User: The target is mitochondrial ATP synthase regulatory component factor B, from Braconidae: MFELLRQGLSTSRRPLFYWLTAVFNSVSKKRIKEVGPDIACAEWLLRNGASVKWKNSTNYSNDYNSLVANVDMTKKIQGVDATDSGISHDGFPHFENCKFIEDMKLVNCVYIGDNALDHLDLLESSLKNLEISNCGNVTDKGLGSLKKLSNLKILKLSKLQAIQDLKMAQNNLTKSLPNCQIIIE
The starting binder is a nanobody: EVQVVESGGGLVQPGGSLRLSCAASGFRHPSHYQAIGWYRQAPGNQHERVAIINFDGQTNYPDSVKGRFTISRDNAKNTGYLQMNSLKSEDTAVYYCATFNTKKGGKMEEYWGQGTQVTVSS

This is the structural model for those sequences.
């Protein structure tokens, strides 16, 4: 790799970085039609550094190249581990028509904020376990959006530095989600 | 070892066209880079982004080339293309191809070519 190119990219890093993030988080309706919602969603997740657990599997997978080379439209996503990934709200429409996602971890996700949490209602029918940790752009408003997740069983929250009144947010969520165990660490 | 090689540069008159190719090789088995990008640098200038395309065909262009340049890719060949139409003297630069893969944890793996010269001159 050329040192001058790396130096130039570093000098313009912020605009270039957002350019790549925007493209990697784009939704392609054509691709969703070609491979179905679960495969298209997995492709989006994996290209941004996340991992998926397939229904009836015990392990998380992060092999983007194998996924795109060996499309199997019978695979359905059951779990999402987005720890340290570059996913943003622009990509969350990929969850539409993913009917089996039960588990999601949003940990150390620098591009995740309230708008992304607002999109999680796409998973209302299936999402049971949600962890949100160290996502600095999540505010009290974003936590309020989680009230729509009527099937949620476990909500784990930690290291959310932009929350102003965590006690009030917890109380409101408990009222809206009486069957959900809310764990704050 | 993964290698990225640009080709198709040259001398062209204003208003002309060129097609650049970006071939990636050296993978141990069939691989698909997640994005291919083209950047350019003229003497005395910083890098300018030119075009990017991801695996499923989503593209982005800056205003300076939008409508004149088209990026495409052939995933079976691990090759990207930059069709440059209506070329202007301002497009004179060394053009670099880069491939990008995001690893778990959001880390970027990137491979850059050595560049190909495009000169637009009467």
């Amino acid at each position: 790799m050329f040192e001058l190119l790396r130096q130039g990219l570093s000098t313009s890093r912020r605009p270039l970085f957002y350019w790549l993030t925007a493209v990697f988080n784009s939704v392609s309706k054509k691709r969703i039609k070609e491979v179905g919602p679960d495969i298209a969603c997995a492709e989006w997740l994996l290209r941004n550094g996340a991992s998926v657990k397939w229904k009836n599997s015990t392990n998380y997978s992060n092999d983007y190249n194998s996924l795109v080379a060996n499309v199997d439209m019978t695979k359905k996503i059951q779990g999402v581990d987005a720890t340290d990934s570059g996913i943003s709200h622009d990509g969350f429409p990929h969850f539409e028509n993913c009917k089996f996602i039960e588990d999601m971890k949003l940990v150390n996700c620098v591009y995740i904020g309230d708008n992304a949490l607002d999109h999680l209602d796409l998973l209302e029918s299936s999402l049971k376990n949600l962890e949100i940790s160290n996502c600095g752009n999540v505010t009290d408003k974003g936590l309020g959006s989680l009230k729509k997740l009527s099937n949620l069983k476990i909500l784990k929250l930690s290291k959310l530095q932009a929350i102003q009144d965590l006690k009030m947010a917890q109380n409101n969520l408990t009222k809206s989600l009486p069957n959900c165990q809310i764990i704050i660490e | 070892e993964v290698q990225v090689v640009e080709s198709g540069g040259g001398l062209v008159q204003p208003g002309g066209s060129l097609r650049l190719s970006c071939a990636a090789s050296g993978f141990r088995h069939p691989s698909h880079y997640q994005a291919i990008g083209w950047y350019r640098q003229a003497p005395g200038n910083q890098h300018e982004r030119v075009a990017i395309i991801n695996f499923d065909g989503q593209t982005n262009y800056p205003d300076s080339v939008k409508g004149r340049f088209t990026i495409s890719r052939d995933n079976a060949k691990n090759t990207g293309y930059l069709q440059m139409n209506s070329l202007k003297s301002e497009d004179t630069a060394v053009y670099y191809c880069a491939t990008f893969n995001t690893k778990k944890g959001g880390k970027m793996e990137e491979y850059w070519g050595q560049g190909t010269q495009v000169t637009v001159s009467s």
Where do they meet?

Advisor: The site includes the target's hydrophobic helical residues L16, F17, W19, L20, V23 and F24, along with R47, Y64, N65 and a loop at D84. Numbering is sequential along each chain, without an antibody scheme. The structures are predictions, and every outcome is computed from their interfaces rather than measured.

User: What does the binder mutation M108->F do?

Advisor: M108, in CDR3, rests against target L20 and F24. The mutation is expected to enhance affinity greatly, so this variant becomes the parent sequence. F108 keeps both contacts and adds target F17, probably because a ring covers more of this hydrophobic surface.

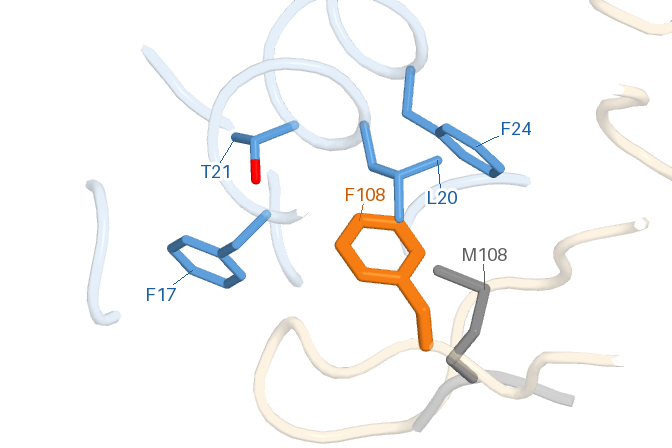
M108->F, old side chain gray and new orange, with target F17, L20, T21 and F24 in blue. Here and below, any dashes link polar atoms that lie close in one sampled model; the text goes by what most predictions agree on, which may be fewer bonds.

User: What about F55->Y, G105->Q and F108->I together?

Advisor: F55 in CDR2 touches target V68, G105 in CDR3 shares a backbone hydrogen bond with target D84, and F108 meets target F17, L20 and F24. The variant is predicted to destabilize the complex severely. Y55 grazes target Y64, Q105 lies against D84, and I108 loses F17. Losing that ring may matter, but no mutation is isolated.

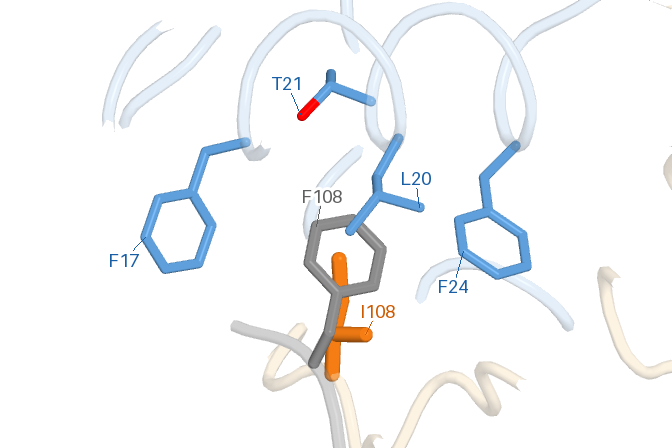
F108->I beside target F17, L20, T21 and F24.

User: And I52->K, F55->I and N60->V?

Advisor: In CDR2, I52 contacts target W19, L20 and V23, F55 meets V68, and N60 hydrogen-bonds to W19. Expected affinity falls sharply. The binder shifts, with K52 keeping only W19, I55 meeting target R47 and V60 lacking a lasting partner. Charge beside a hydrophobic helix plausibly contributes.

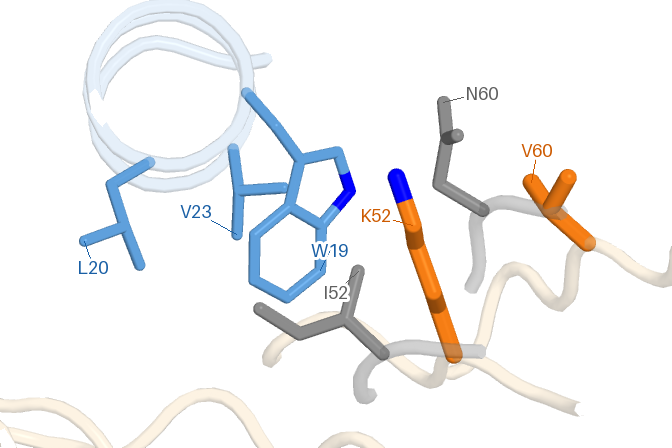
I52->K and N60->V with target W19, L20 and V23.

User: How does G105->S fare?

Advisor: G105 bonds to the backbone of target D84. Serine is predicted to destabilize the complex. That bond survives, but in CDR1, S31 loses target N65 and Q34 loses target F24 and Y64. Glycine may permit a better loop shape.

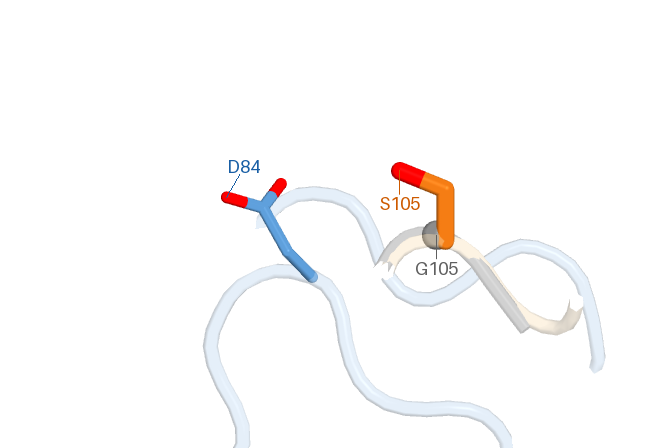
G105->S beside target D84.

User: And next door, G106->H?

Advisor: The backbone of G106 hydrogen-bonds to target Y111. This mutation is expected to reduce affinity. H106 instead touches target D84, S85 and V110 and bonds to the S85 backbone, while binder K104 loses D84. The new contacts apparently fail to repay those displaced.

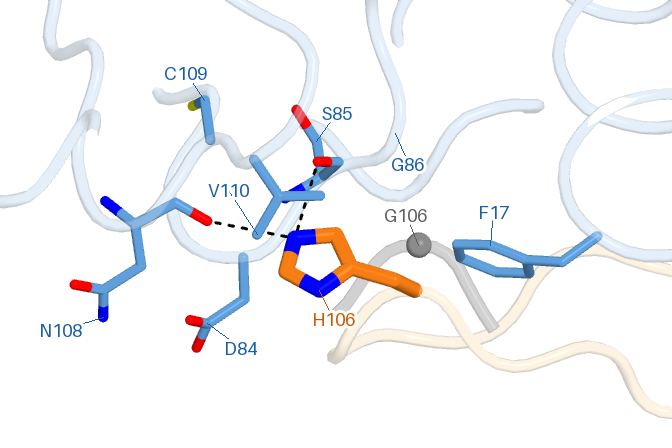
G106->H with target D84, S85 and V110.

User: What happens with F100->D?

Advisor: F100, in CDR3, sits against target L16, L20 and F24. Aspartate is predicted to destabilize the complex greatly. No reliable binding arrangement emerges, so its contacts are unknown, though burying a charge there is probably costly.

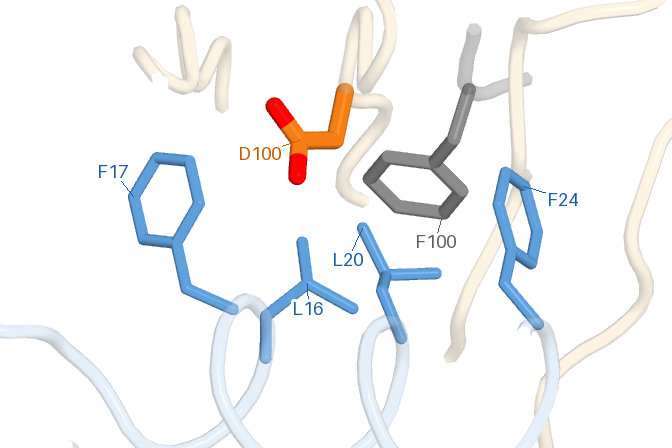
F100->D with target L16, F17, L20 and F24.

User: And F100->M?

Advisor: This replaces the same ring against target L16, L20 and F24, and is expected to reduce affinity. M100 retains only L20, suggesting that hydrophobicity without the ring's shape is insufficient.

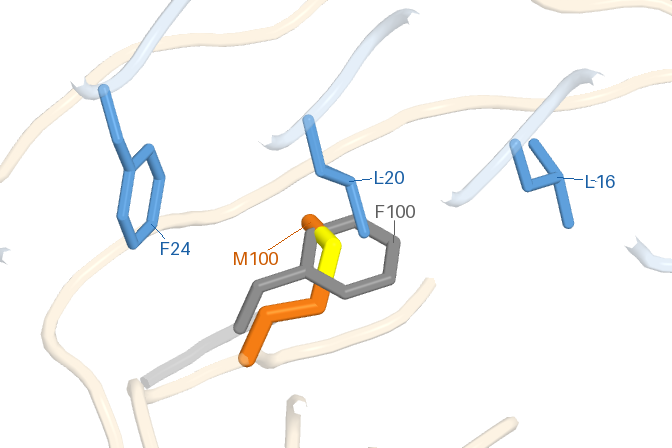
F100->M beside target L16, L20 and F24.

User: What of P30->Y, F100->Y and F108->H?

Advisor: P30, in CDR1, touches target V68, while both phenylalanines cover the hydrophobic helix. The prediction is a much less stable complex. In a shifted pose, Y30 brushes target N65, Y100 loses target L16, and H108 keeps only target F24. More polar rings may suit this surface poorly.

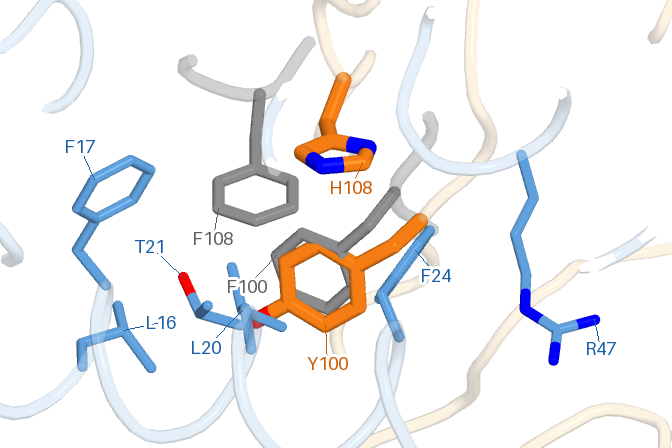
F108->H and F100->Y with target L16, F17, L20 and F24.

User: What does I52->L do?

Advisor: I52 lies against target W19, L20 and V23. Leucine is expected to reduce affinity. It keeps those partners, although binder S31 loses target N65 and binder Q58 loses target S28. Different branching may alter how the binder sits.

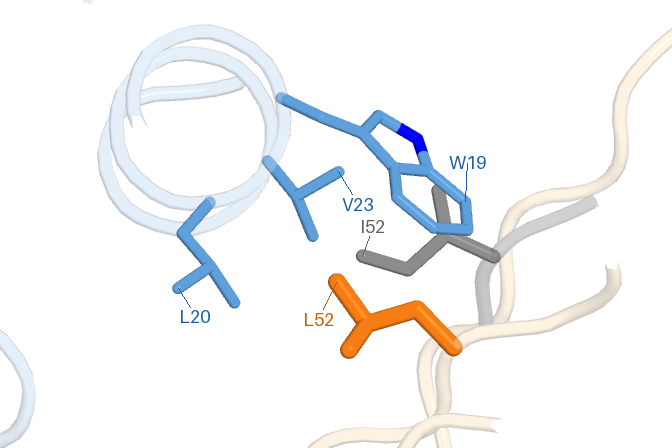
I52->L beside target W19, L20 and V23.

User: And K104->H?

Advisor: K104, in CDR3, leans on target D84. Histidine is predicted to destabilize the complex. It still touches D84, so the contacts offer no explanation, though lysine's positive charge may better suit that acidic partner.

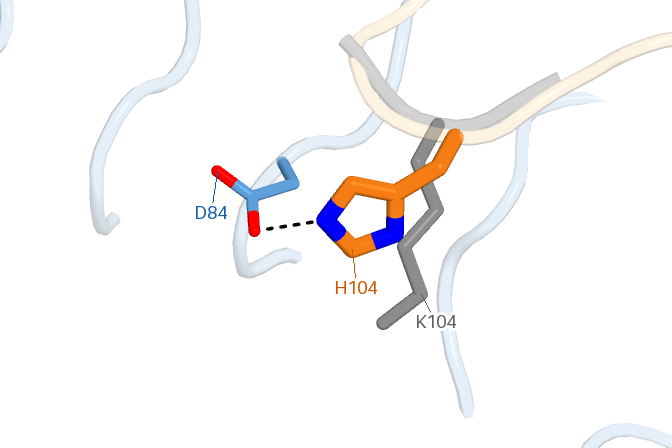
K104->H beside target D84.

User: How about P30->S, F55->N and T102->L?

Advisor: P30 and F55 touch target V68. T102, in CDR3, contacts target F24, R47 and N48 and hydrogen-bonds to the R47 backbone. Together the mutations are expected to reduce affinity. S30 and N55 find no consistent partner, and L102, lacking a hydroxyl, keeps only F24 and N48. Any of these losses could contribute.

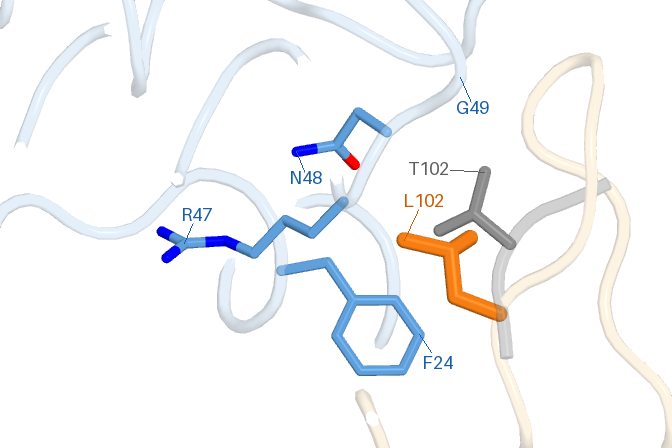
T102->L with target F24, R47 and N48.

User: And S31->T, A35->I and D56->N?

Advisor: In CDR1, S31 hydrogen-bonds to target N65 and A35 touches target F24, while D56 in CDR2 lies near the like-charged target E43. This variant is predicted to stabilize the complex and becomes the parent sequence, retaining F108. The pose shifts: I35 reaches target V23 and F24, T31 skims N65, and N56 grazes target S28 and R31. The binder's P30 and H32 backbones now bond to N65. Fuller hydrophobic packing and less repulsion may both help, but their shares cannot be separated.

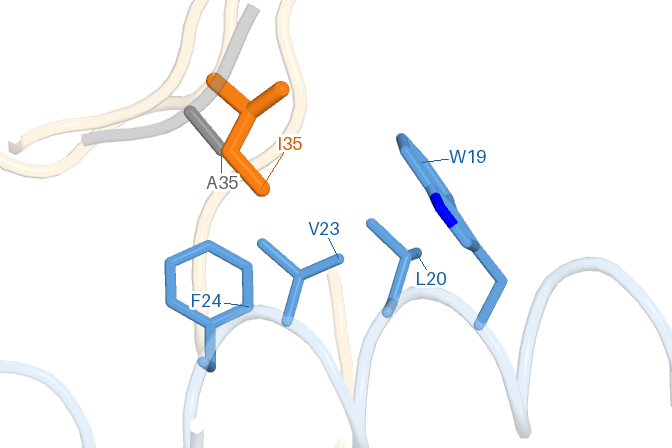
A35->I with target W19, L20, V23 and F24.

User: What about I52->E, K104->H and F108->E?

Advisor: I52 now touches target W19, K104 meets target D84, and F108 spans target F17, L20, T21 and F24. The combination is expected to reduce affinity drastically. The binder cannot be placed with confidence, plausibly because acidic groups would face the hydrophobic helix.

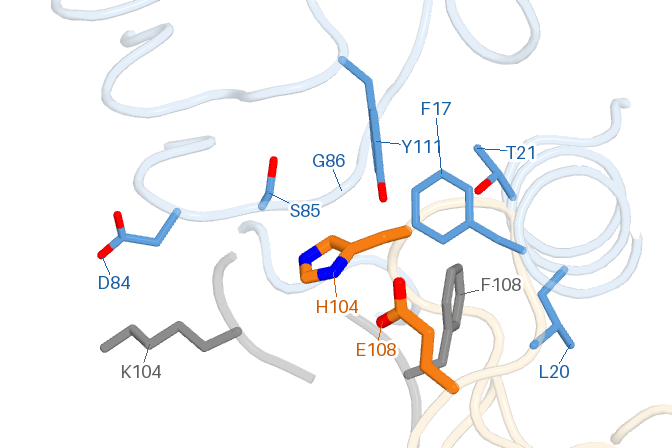
K104->H and F108->E, overlaid on the parent's pose, with target F17, L20, T21 and D84.

User: And P30->S, F55->S and F108->A?

Advisor: P30 bonds to target N65, F55 now rests on target V23, F24 and R47, and F108 covers the helix. These mutations are predicted to destabilize the complex greatly. The binder adopts a different pose, with neither serine steadily engaged and A108 against target V110. Removing both rings probably takes away important anchors.

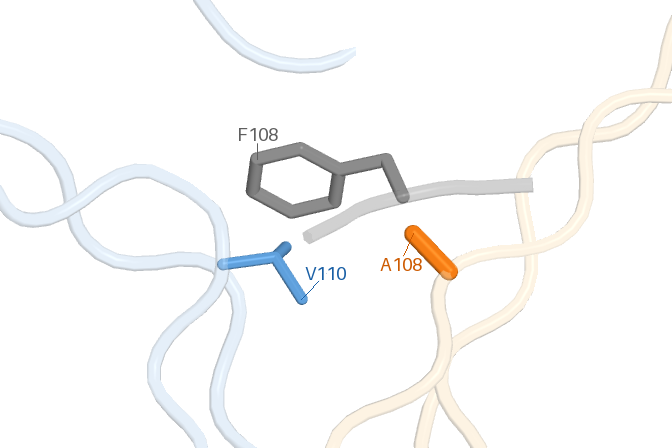
F108->A near target V110, with the parent overlaid on the new pose.

User: How do H32->M, F100->W and E110->I fare?

Advisor: H32 contacts target N65, F100 meets target L16 and L20, and E110 in CDR3 forms a salt bridge with target R13. Expected affinity drops. As the binder shifts, M32 adds target Y64 and V68, W100 trades L16 for target L5, and I110 only brushes L5 and L9. The lost salt bridge or the bulkier ring could be responsible.

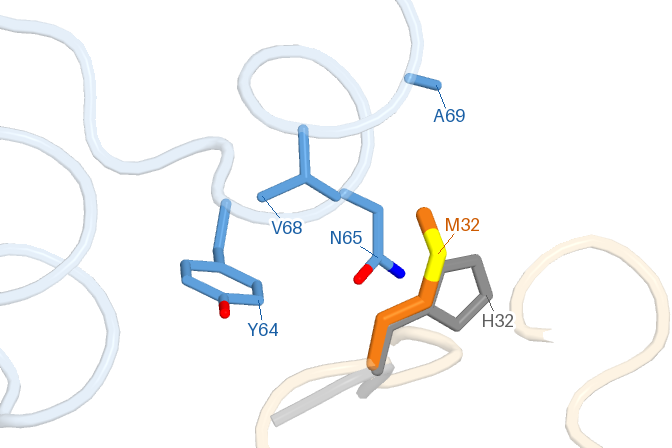
H32->M with target Y64, N65 and V68.

User: What about F55->I alone?

Advisor: F55 lies against target V23, F24 and R47. Isoleucine is expected to reduce affinity sharply. It merely grazes target Y64, and binder P30 and H32 lose their bonds to target N65. A shorter, branched side chain seemingly cannot span the same surface.

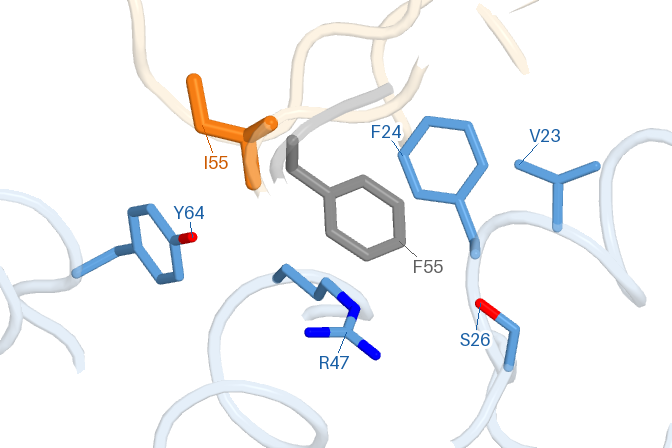
F55->I with target V23, F24, R47 and Y64.

User: And H32->V, Y33->I and E110->Y?

Advisor: H32 bonds through its backbone to target N65, Y33 in CDR1 touches target R47 and Y64, and E110 pairs with target R13. The variant is predicted to destabilize the complex. V32 scarcely reaches N65, and I33 and Y110 hold no steady contacts, so the cost may be shared.

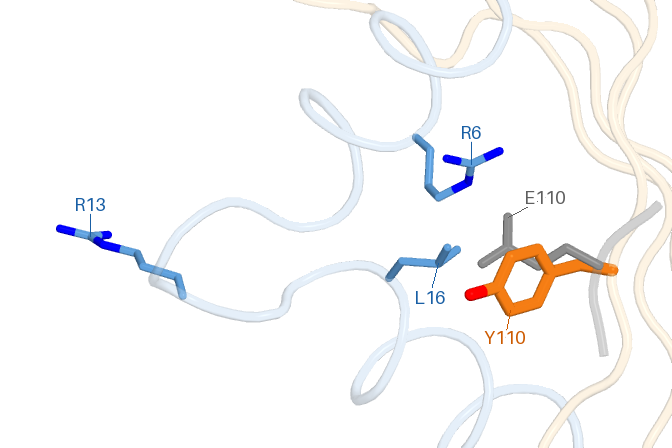
E110->Y with target R6, R13 and L16.

User: Which design ranks highest overall?

Advisor: The variant carrying S31->T, A35->I, D56->N and M108->F: EVQVVESGGGLVQPGGSLRLSCAASGFRHPTHYQIIGWYRQAPGNQHERVAIINFNGQTNYPDSVKGRFTISRDNAKNTGYLQMNSLKSEDTAVYYCATFNTKKGGKFEEYWGQGTQVTVSS
Its interface is confidently modelled, and its mutations together are expected to enhance affinity greatly over the start.

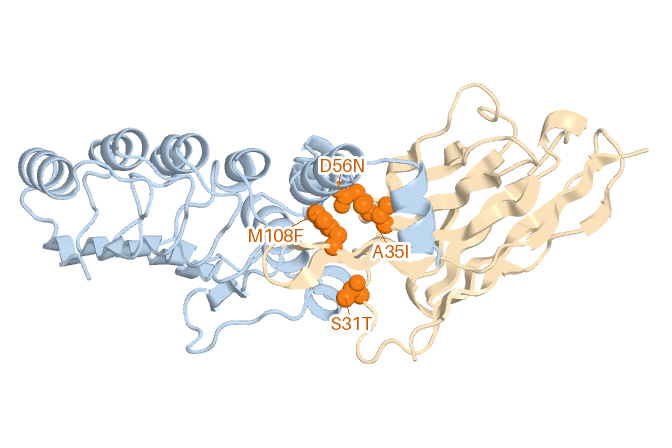
The whole complex, target pale blue and binder pale orange, with side chains that differ from the start as orange spheres.

User: What does this target want from a binder?

Advisor: The predictions favor hydrophobic coverage of the target helix from L16 to F24, with phenylalanine at binder positions 55, 100 and 108 and isoleucine at 52. Isoleucine at 35 and a neutral residue at 56 also fit, though their support comes from one combined variant.

Around that core, they favor binder K104, G105 and G106 against target D84 and Y111. The best design also has CDR1 backbone bonds to target N65, a T102 bond to target R47 and an E110 salt bridge to target R13, none tested alone.

They disfavor charges facing the hydrophobic helix, smaller or more polar replacements for the phenylalanines, and side chains at the two glycine positions.